Binder design against a TFAR19-related protein, one mutation at a time

A glutamate sits among greasy side chains on a helical face, and it gives this binding site its character: a binder here has to cover oil and answer a negative charge in the same small area. The target is the DNA-binding TFAR19-related protein from Parvarchaeum, and the binder is a three-helix miniprotein of 74 residues. Every structure below is a computer prediction, and every verdict on binding is drawn from the interfaces in those predictions, not from an experiment.

Target sequence: MEYGTNDIESLEQKKQLQKMRQEVLTKFLTKEARERLGNIKYGHPELADEVENMLIQSALTGRLKTIIDDKKLKELLQAISQPKKEQKIKFEDK

Starting binder sequence: SSDAEILRRARKLGMMAAVNMIFLPPDDPVVRAELRELLRQLRAVRREARRAGAKGPVQREIEVYIRRVERHLA

Folding the sequences together gives this model.
Amino acid sequence: MEYGTNDIESLEQKKQLQKMRQEVLTKFLTKEARERLGNIKYGHPELADEVENMLIQSALTGRLKTIIDDKKLKELLQAISQPKKEQKIKFEDK
Amino acid sequence: SSDAEILRRARKLGMMAAVNMIFLPPDDPVVRAELRELLRQLRAVRREARRAGAKGPVQREIEVYIRRVERHLA
Repeated sequence: MEYGTNDIESLEQKKQLQKMRQEVLTKFLTKEARERLGNIKYGHPELADEVENMLIQSALTGRLKTIIDDKKLKELLQAISQPKKEQKIKFEDK
Repeated sequence: SSDAEILRRARKLGMMAAVNMIFLPPDDPVVRAELRELLRQLRAVRREARRAGAKGPVQREIEVYIRRVERHLA
């Protein structure tokens, strides 16, 4: 009795939260950026979730002022995937 | 291991900083304040890594994240 009712309400709440998250991501990411983030989620789900969470929070608090295109998403992914590049060359950053 | 945990924390902070630097407005004072706080936390992780004797690649990766935030805020 208690399990069935609470489980249904909890599932409905999760579904509504997921729907809201998708609406925000659709509004603030271009199609290409959403596709790339989806591909990342396939192989690196924790990373993709963290990026989505930060985007959603930034959007809901009004700090996200522009739509994020694929170029900006790739820039982020490059920054977090290959952090060693900037320190090994010593062309700048002294 | 200690190195693995230190790296996990540093990578999370570095990614949070990268989102602020790449996705959000560079002149927004709230964004800049968040980056200063992230920098403080990255520096604390660096101190922990140094005290723990973390391996060179671990320490160098933390330095990359710190360097990026310092450049952005400069």

The glutamate is the target's E50. Around it lie the target's L47, V51, M54 and L55, with L76 and I80 from a later helix close by. A target loop adds L64, I68 and the positively charged R63. The binder lays its helix 1 across this surface, follows with the loop after that helix, and touches the target's P83 region with helix 3. Each step below mutates the parent sequence, meaning the best design so far.

1. Helix 1 of the binder carries two neighbouring methionines. What does M15I+M16R do there? Result: the pair is predicted to be advantageous, and it becomes the parent sequence. M15 packs on the target's E50, M54 and I80, while I15 packs on L47, E50, V51 and I80. M16 touches only M54; R16 keeps that contact and adds a salt bridge with E50. Elsewhere, the binder's E34 loses its salt bridge with the target's R63. A likely reason is that the arginine's positive charge answers E50, but the two mutations arrive together and cannot be credited separately.

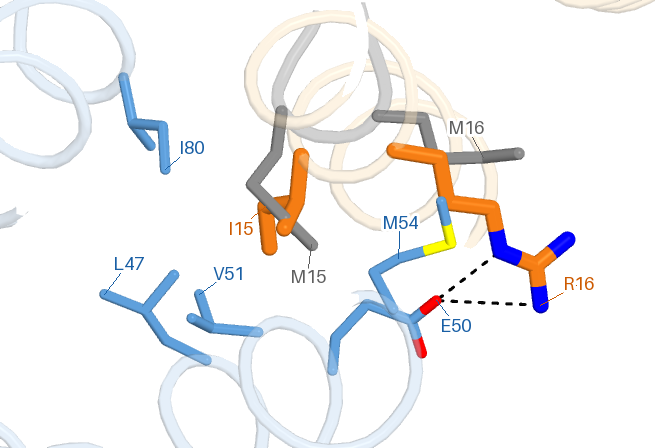
Close-up of M15I+M16R, with the old side chains in gray, the new ones in orange and the target's L47, E50, V51, M54 and I80 in blue. Dashes in these pictures mark polar contacts in a single prediction; the discussion ignores those that don't recur across predictions.

2. Can the same spot on helix 1 hold an aromatic ring, as in I15Y? Result: this mutation is predicted to be damaging, so the parent sequence stays. Y15 still packs on the target's L47, E50 and I80 but loses V51. Nearby, the binder's R16 no longer packs on M54, although V19 picks up V51. Tyrosine is larger than isoleucine and carries a polar hydroxyl, which may suit this mostly oily patch less well.

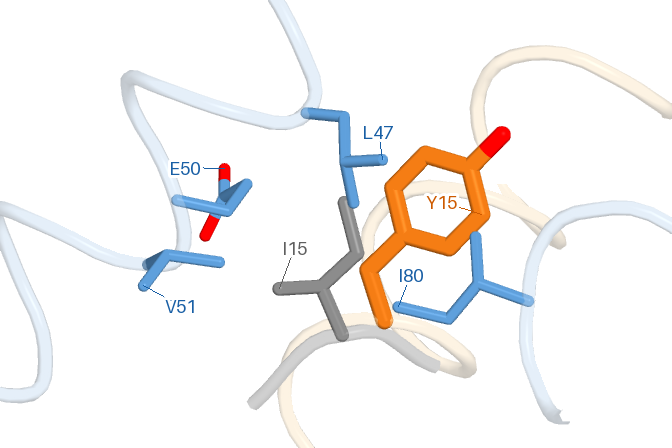
Close-up of I15Y beside the target's L47, E50, V51 and I80.

3. What if two positions are trimmed at once, K12S early in helix 1 and P25G in the loop that follows it? Result: K12S+P25G is predicted to be damaging, and the parent sequence is unchanged. K12 packs on the target's E50, whereas S12 hydrogen-bonds to it. P25 packs on the target's K65, and G25 has no lasting contact. The binder's N20 gains a hydrogen bond to R63, but R16 loses its salt bridge with E50. Both replacements are smaller, so they may simply offer the target less; which one matters more is unknown.

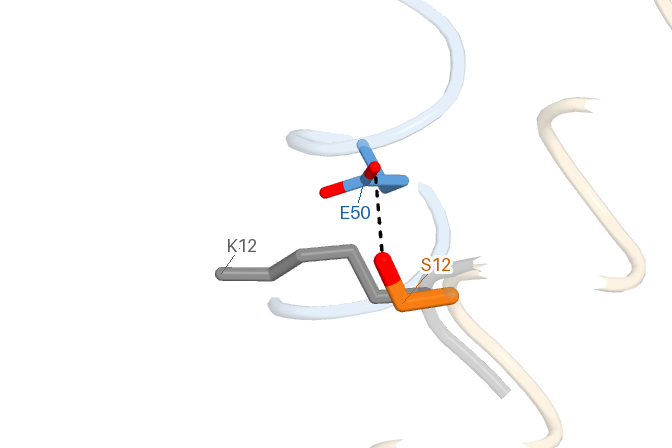
Close-up of K12S beside the target's E50.

4. Further along helix 1, how does the site respond to a bigger oily side chain in V19F? Result: the model favors it. V19F is predicted to be advantageous and joins the parent sequence. V19 packs on the target's M54 and L76; F19 keeps both and adds L55 and I68. The binder's D28 also gains a salt bridge with R63, while F23 gives up L55 and L73. The probable reason is size: phenylalanine is a larger hydrophobic group and covers more of the oily surface.

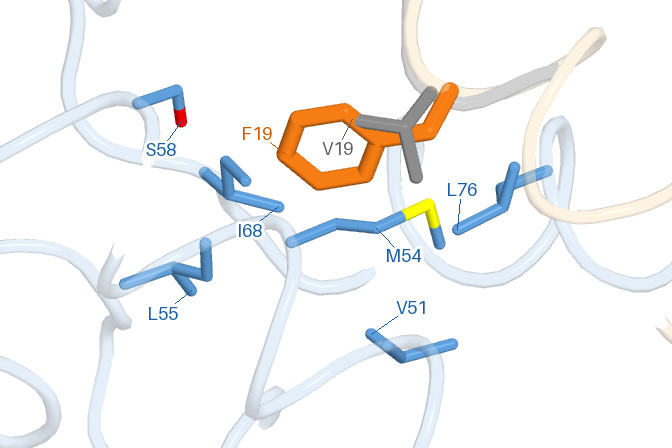
Close-up of V19F among the target's V51, M54, L55, S58, I68 and L76.

5. F23 sits near the end of helix 1. What does adding a single hydroxyl do, in F23Y? Result: the change is predicted to be damaging, and the parent sequence holds. Y23 keeps all of F23's packing, on the target's I68, K72 and L76, and its side chain gains a hydrogen bond to the backbone of K72. The only listed loss is D28's packing on R63. These contacts do not really explain the drop; the added polar group may cost more in oily surroundings than its hydrogen bond returns.

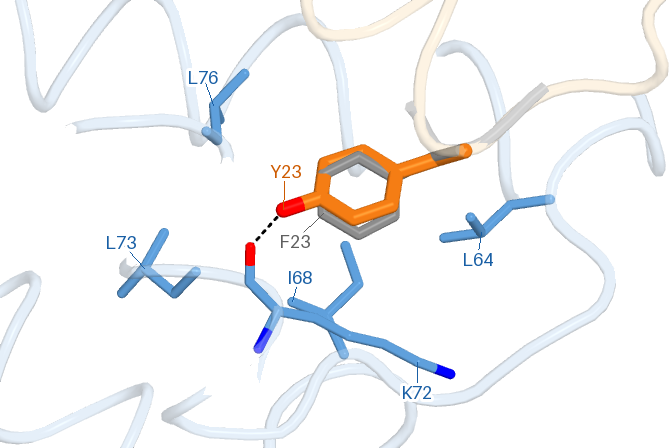
Close-up of F23Y with the target's L64, I68, K72, L73 and L76.

6. Does position 23 need a ring, or will a branched aliphatic side chain do, as in F23I? Result: F23I is predicted to be damaging, and the parent sequence stays in place. I23 still packs on the target's I68 and K72 but no longer reaches L76. In the loop, the binder's L24 loses S58, and D28 loses both its packing on R63 and its salt bridge with it. Isoleucine is smaller than phenylalanine and has no ring, so it probably fills this part of the site less fully.

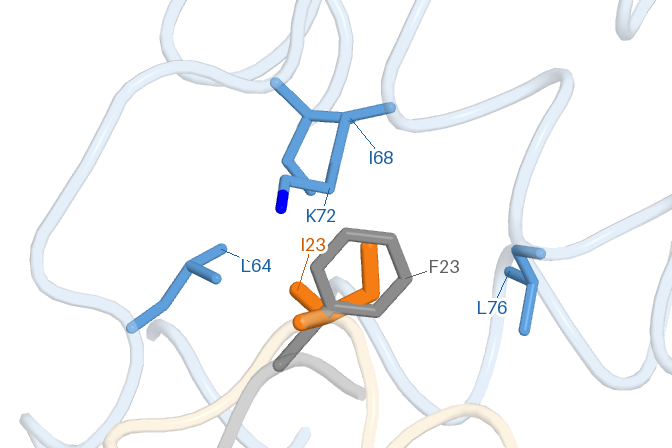
Close-up of F23I with the target's L64, I68, K72 and L76.

7. The loop residue P25 only grazes the target's R63. Would a large aromatic residue, P25W, make better use of the position? Result: the mutation is predicted to be damaging, and the parent sequence remains. W25 packs on R63 and K65 and forms a backbone-to-backbone hydrogen bond with R63. The binder's F19 gains L64, and F23 gains a backbone hydrogen bond with K65. Against that, L24 loses its packing on S58 and R63. The contact list grows overall, so it does not explain the result.

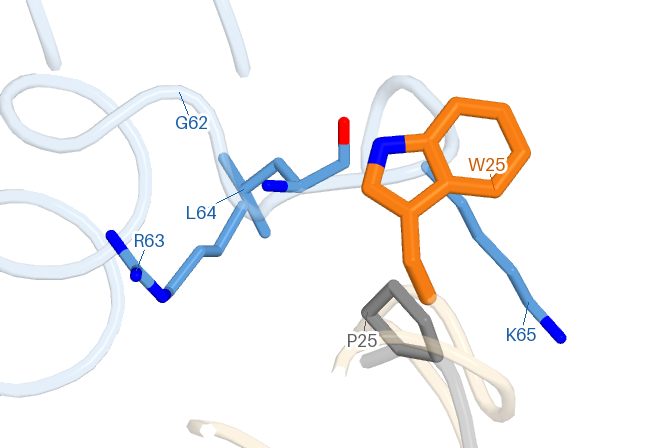
Close-up of P25W with the target's G62, R63, L64 and K65.

8. What happens on helix 1 if the charged R16 is exchanged for an oily ring, in R16F? Result: this is predicted to be strongly damaging, and the parent sequence is kept. F16 packs on the target's E50 and M54, so the position is still occupied, but the salt bridge with E50 is gone. The binder's I15 also loses V51 while gaining M54. The likely reason is charge: phenylalanine can lie against E50 but cannot neutralize it.

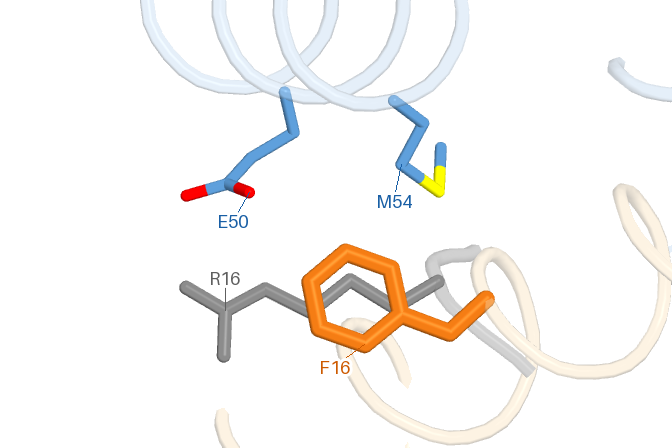
Close-up of R16F beside the target's E50 and M54.

9. How does the design take a larger ring on helix 1 together with a lost charge on helix 3, in F23W+E61V? Result: the pair is predicted to be strongly damaging, leaving the parent sequence as it was. W23 packs on the target's V51, I68, K72, L73 and L76, and its side chain hydrogen-bonds to the backbone of K72. V61 packs on P83, just as E61 does. Meanwhile the binder's F19 loses I68 and I15 loses L76. The bulk of tryptophan may disturb these neighbours, though this step cannot separate the two mutations.

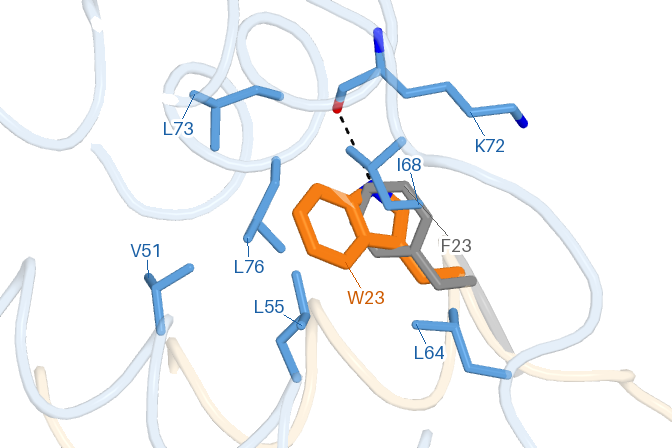
Close-up of F23W with the target's V51, L55, L64, I68, K72, L73 and L76.

10. Back at the start of the helix 1 contact surface, what if a charged residue becomes a greasy one, in K12L? Result: K12L is predicted to be advantageous and enters the parent sequence. K12 packs on the target's E50 and forms a salt bridge with it. L12 gives up both and packs instead on E46 and L47. With R16 still paired to E50, a second positive charge may be less useful here than an oily side chain that can meet L47.

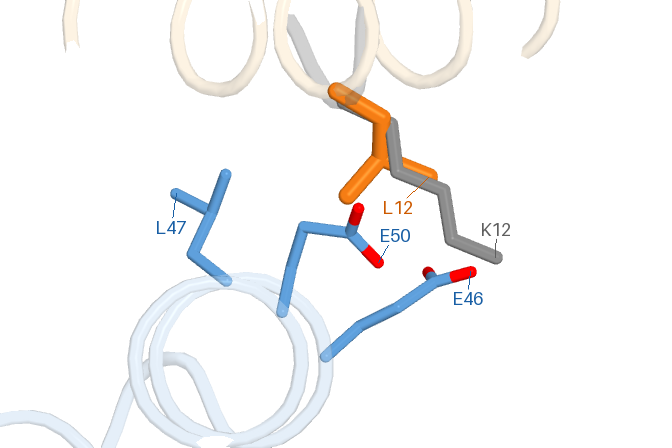
Close-up of K12L beside the target's E46, L47 and E50.

11. What does F23W do by itself, in the updated parent sequence? Result: alone, it is predicted to be strongly damaging, and the parent sequence does not change. W23 keeps F23's packing on the target's I68, K72 and L76, adds L55 and L73, and gains a side-chain hydrogen bond to the backbone of K72. Yet the binder's F19 loses I68, and I22 loses L76. Tryptophan is larger than phenylalanine, so it may gain its own contacts at its neighbours' expense.

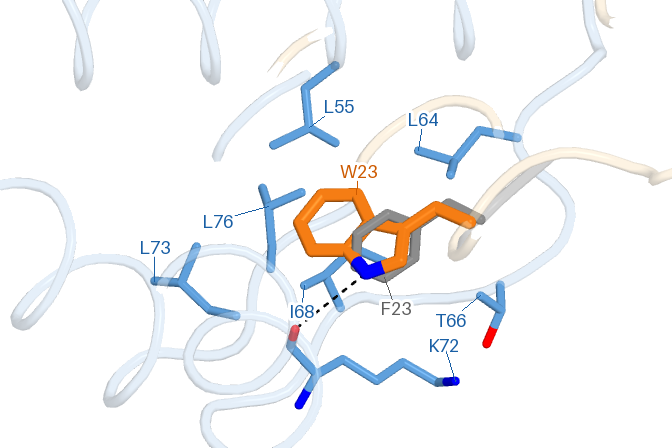
Close-up of F23W with the target's L55, L64, T66, I68, K72, L73 and L76.

12. Where helix 1 gives way to the loop, how does the site take F23L+L24Q, one smaller oily residue and one polar one? Result: the combination is predicted to be strongly damaging, so the parent sequence carries on. L23 packs on the target's I68 and K72 but loses L76. L24 packs on S58, R63 and L64; Q24 has only a hydrogen bond to S58. The binder's F19 also loses I68. Less oily coverage is a fair inference, but the blame cannot be divided between the two.

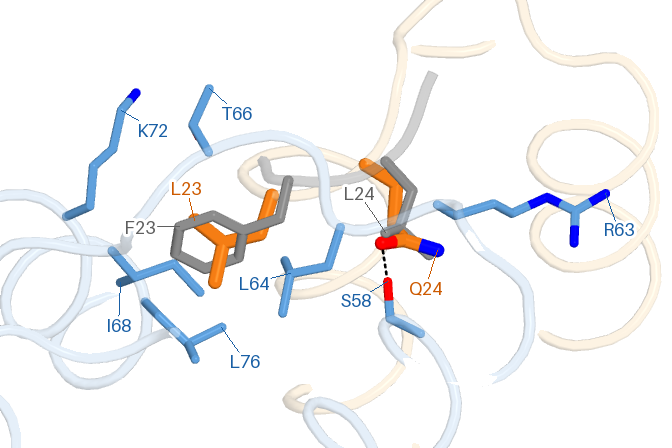
Close-up of F23L+L24Q with the target's S58, R63, L64, T66, I68, K72 and L76.

13. Could a long, unbranched oily side chain stand in for the ring, in F23M? Result: F23M is predicted to be strongly damaging, and the parent sequence is retained. M23 packs on the same target residues as F23: I68, K72 and L76. The one listed loss is F19's contact with I68. That is little to account for so large a drop; the missing aromatic ring may matter in a way the contacts do not show.

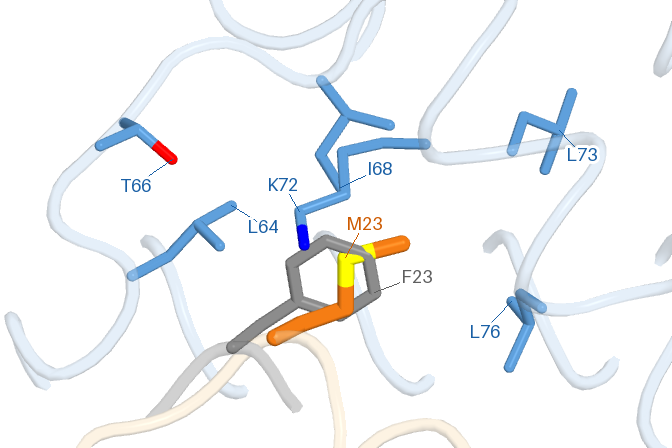
Close-up of F23M with the target's L64, T66, I68, K72, L73 and L76.

14. G14 on helix 1 has no side chain and only brushes the target's I80. What does a small polar group add, in G14S? Result: it is predicted to be damaging, and the parent sequence stands. The side chain of S14 hydrogen-bonds to the backbone of the target's A79, but the binder's L12 loses its packing on L47. Perhaps the new polar contact does not repay the lost oily one.

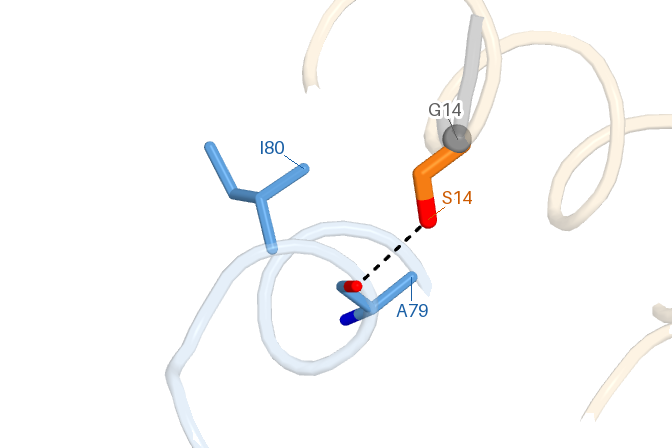
Close-up of G14S beside the target's A79 and I80.

15. On helix 2, does V30I, which adds one carbon, change anything? Result: V30I is predicted to be tolerated, with no real difference either way, so the parent sequence is left alone. Both V30 and I30 pack on the target's R63, and no other contact changes. The two side chains are similar in shape and oiliness, which probably explains the match.

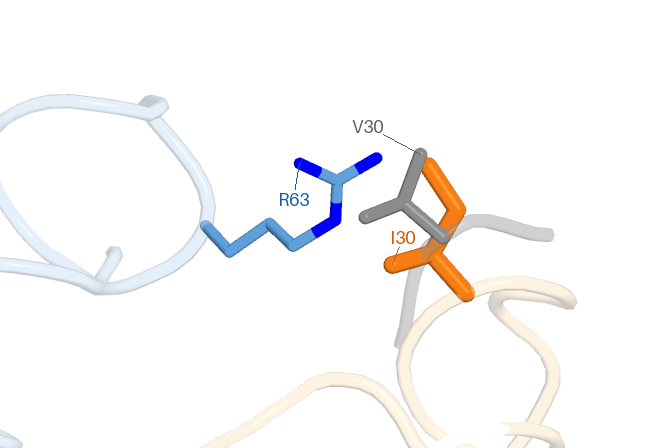
Close-up of V30I beside the target's R63.

16. What if position 23 receives a proline, in F23P? Result: the mutation is predicted to be strongly damaging, and the parent sequence stays to the end. F23 packs on the target's I68, K72 and L76; for P23 the model gives no dependable placement, so there are no new contacts to compare. Proline fits poorly within helices and has a much smaller side chain than phenylalanine, and either could contribute.

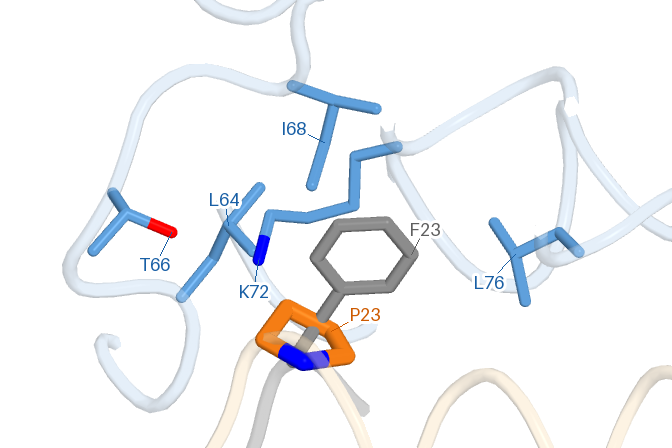
Close-up of F23P with the target's L64, T66, I68, K72 and L76.

The best design overall is therefore the parent sequence from step 10, which carries K12L, M15I, M16R and V19F. It is predicted to be strongly advantageous over the starting binder, and its modelled interface is a confident one.

Final binder sequence: SSDAEILRRARLLGIRAAFNMIFLPPDDPVVRAELRELLRQLRAVRREARRAGAKGPVQREIEVYIRRVERHLA

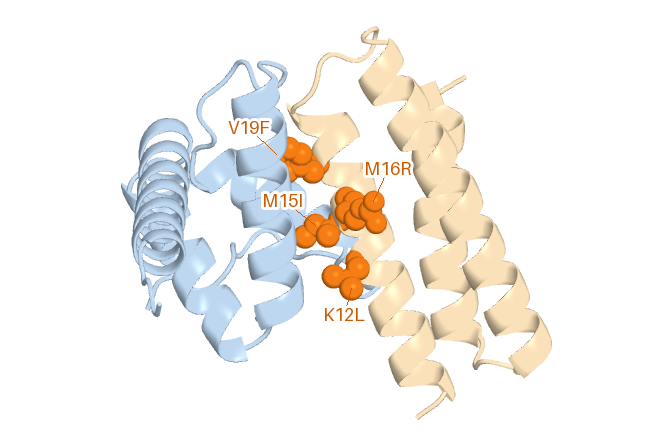
The whole final complex, with the target in pale blue, the binder in pale orange and the side chains that differ from the start shown as orange spheres.

What does this target want from a binder? The predictions favor a mostly oily helix 1 with one well-placed positive charge. At position 16 that means arginine, paired with the target's E50; replacing it with phenylalanine is strongly damaging. Around it, leucine at 12 is favored over lysine, and phenylalanine at 19 over valine. Isoleucine at 15 is favored over tyrosine, while its advantage over methionine is seen only together with M16R.

Position 23 is the most demanding. Phenylalanine is favored over tyrosine, isoleucine, tryptophan, methionine and proline, and leucine also loses, though only alongside L24Q. Extra contacts or a hydrogen bond do not rescue these replacements, so a longer contact list is a poor guide here.

The predictions also favor keeping glycine at 14 and avoiding tryptophan at 25, while valine and isoleucine serve equally well at 30. The evidence against glycine at 25, glutamine at 24 and valine at 61 comes only from paired mutations, so it remains open.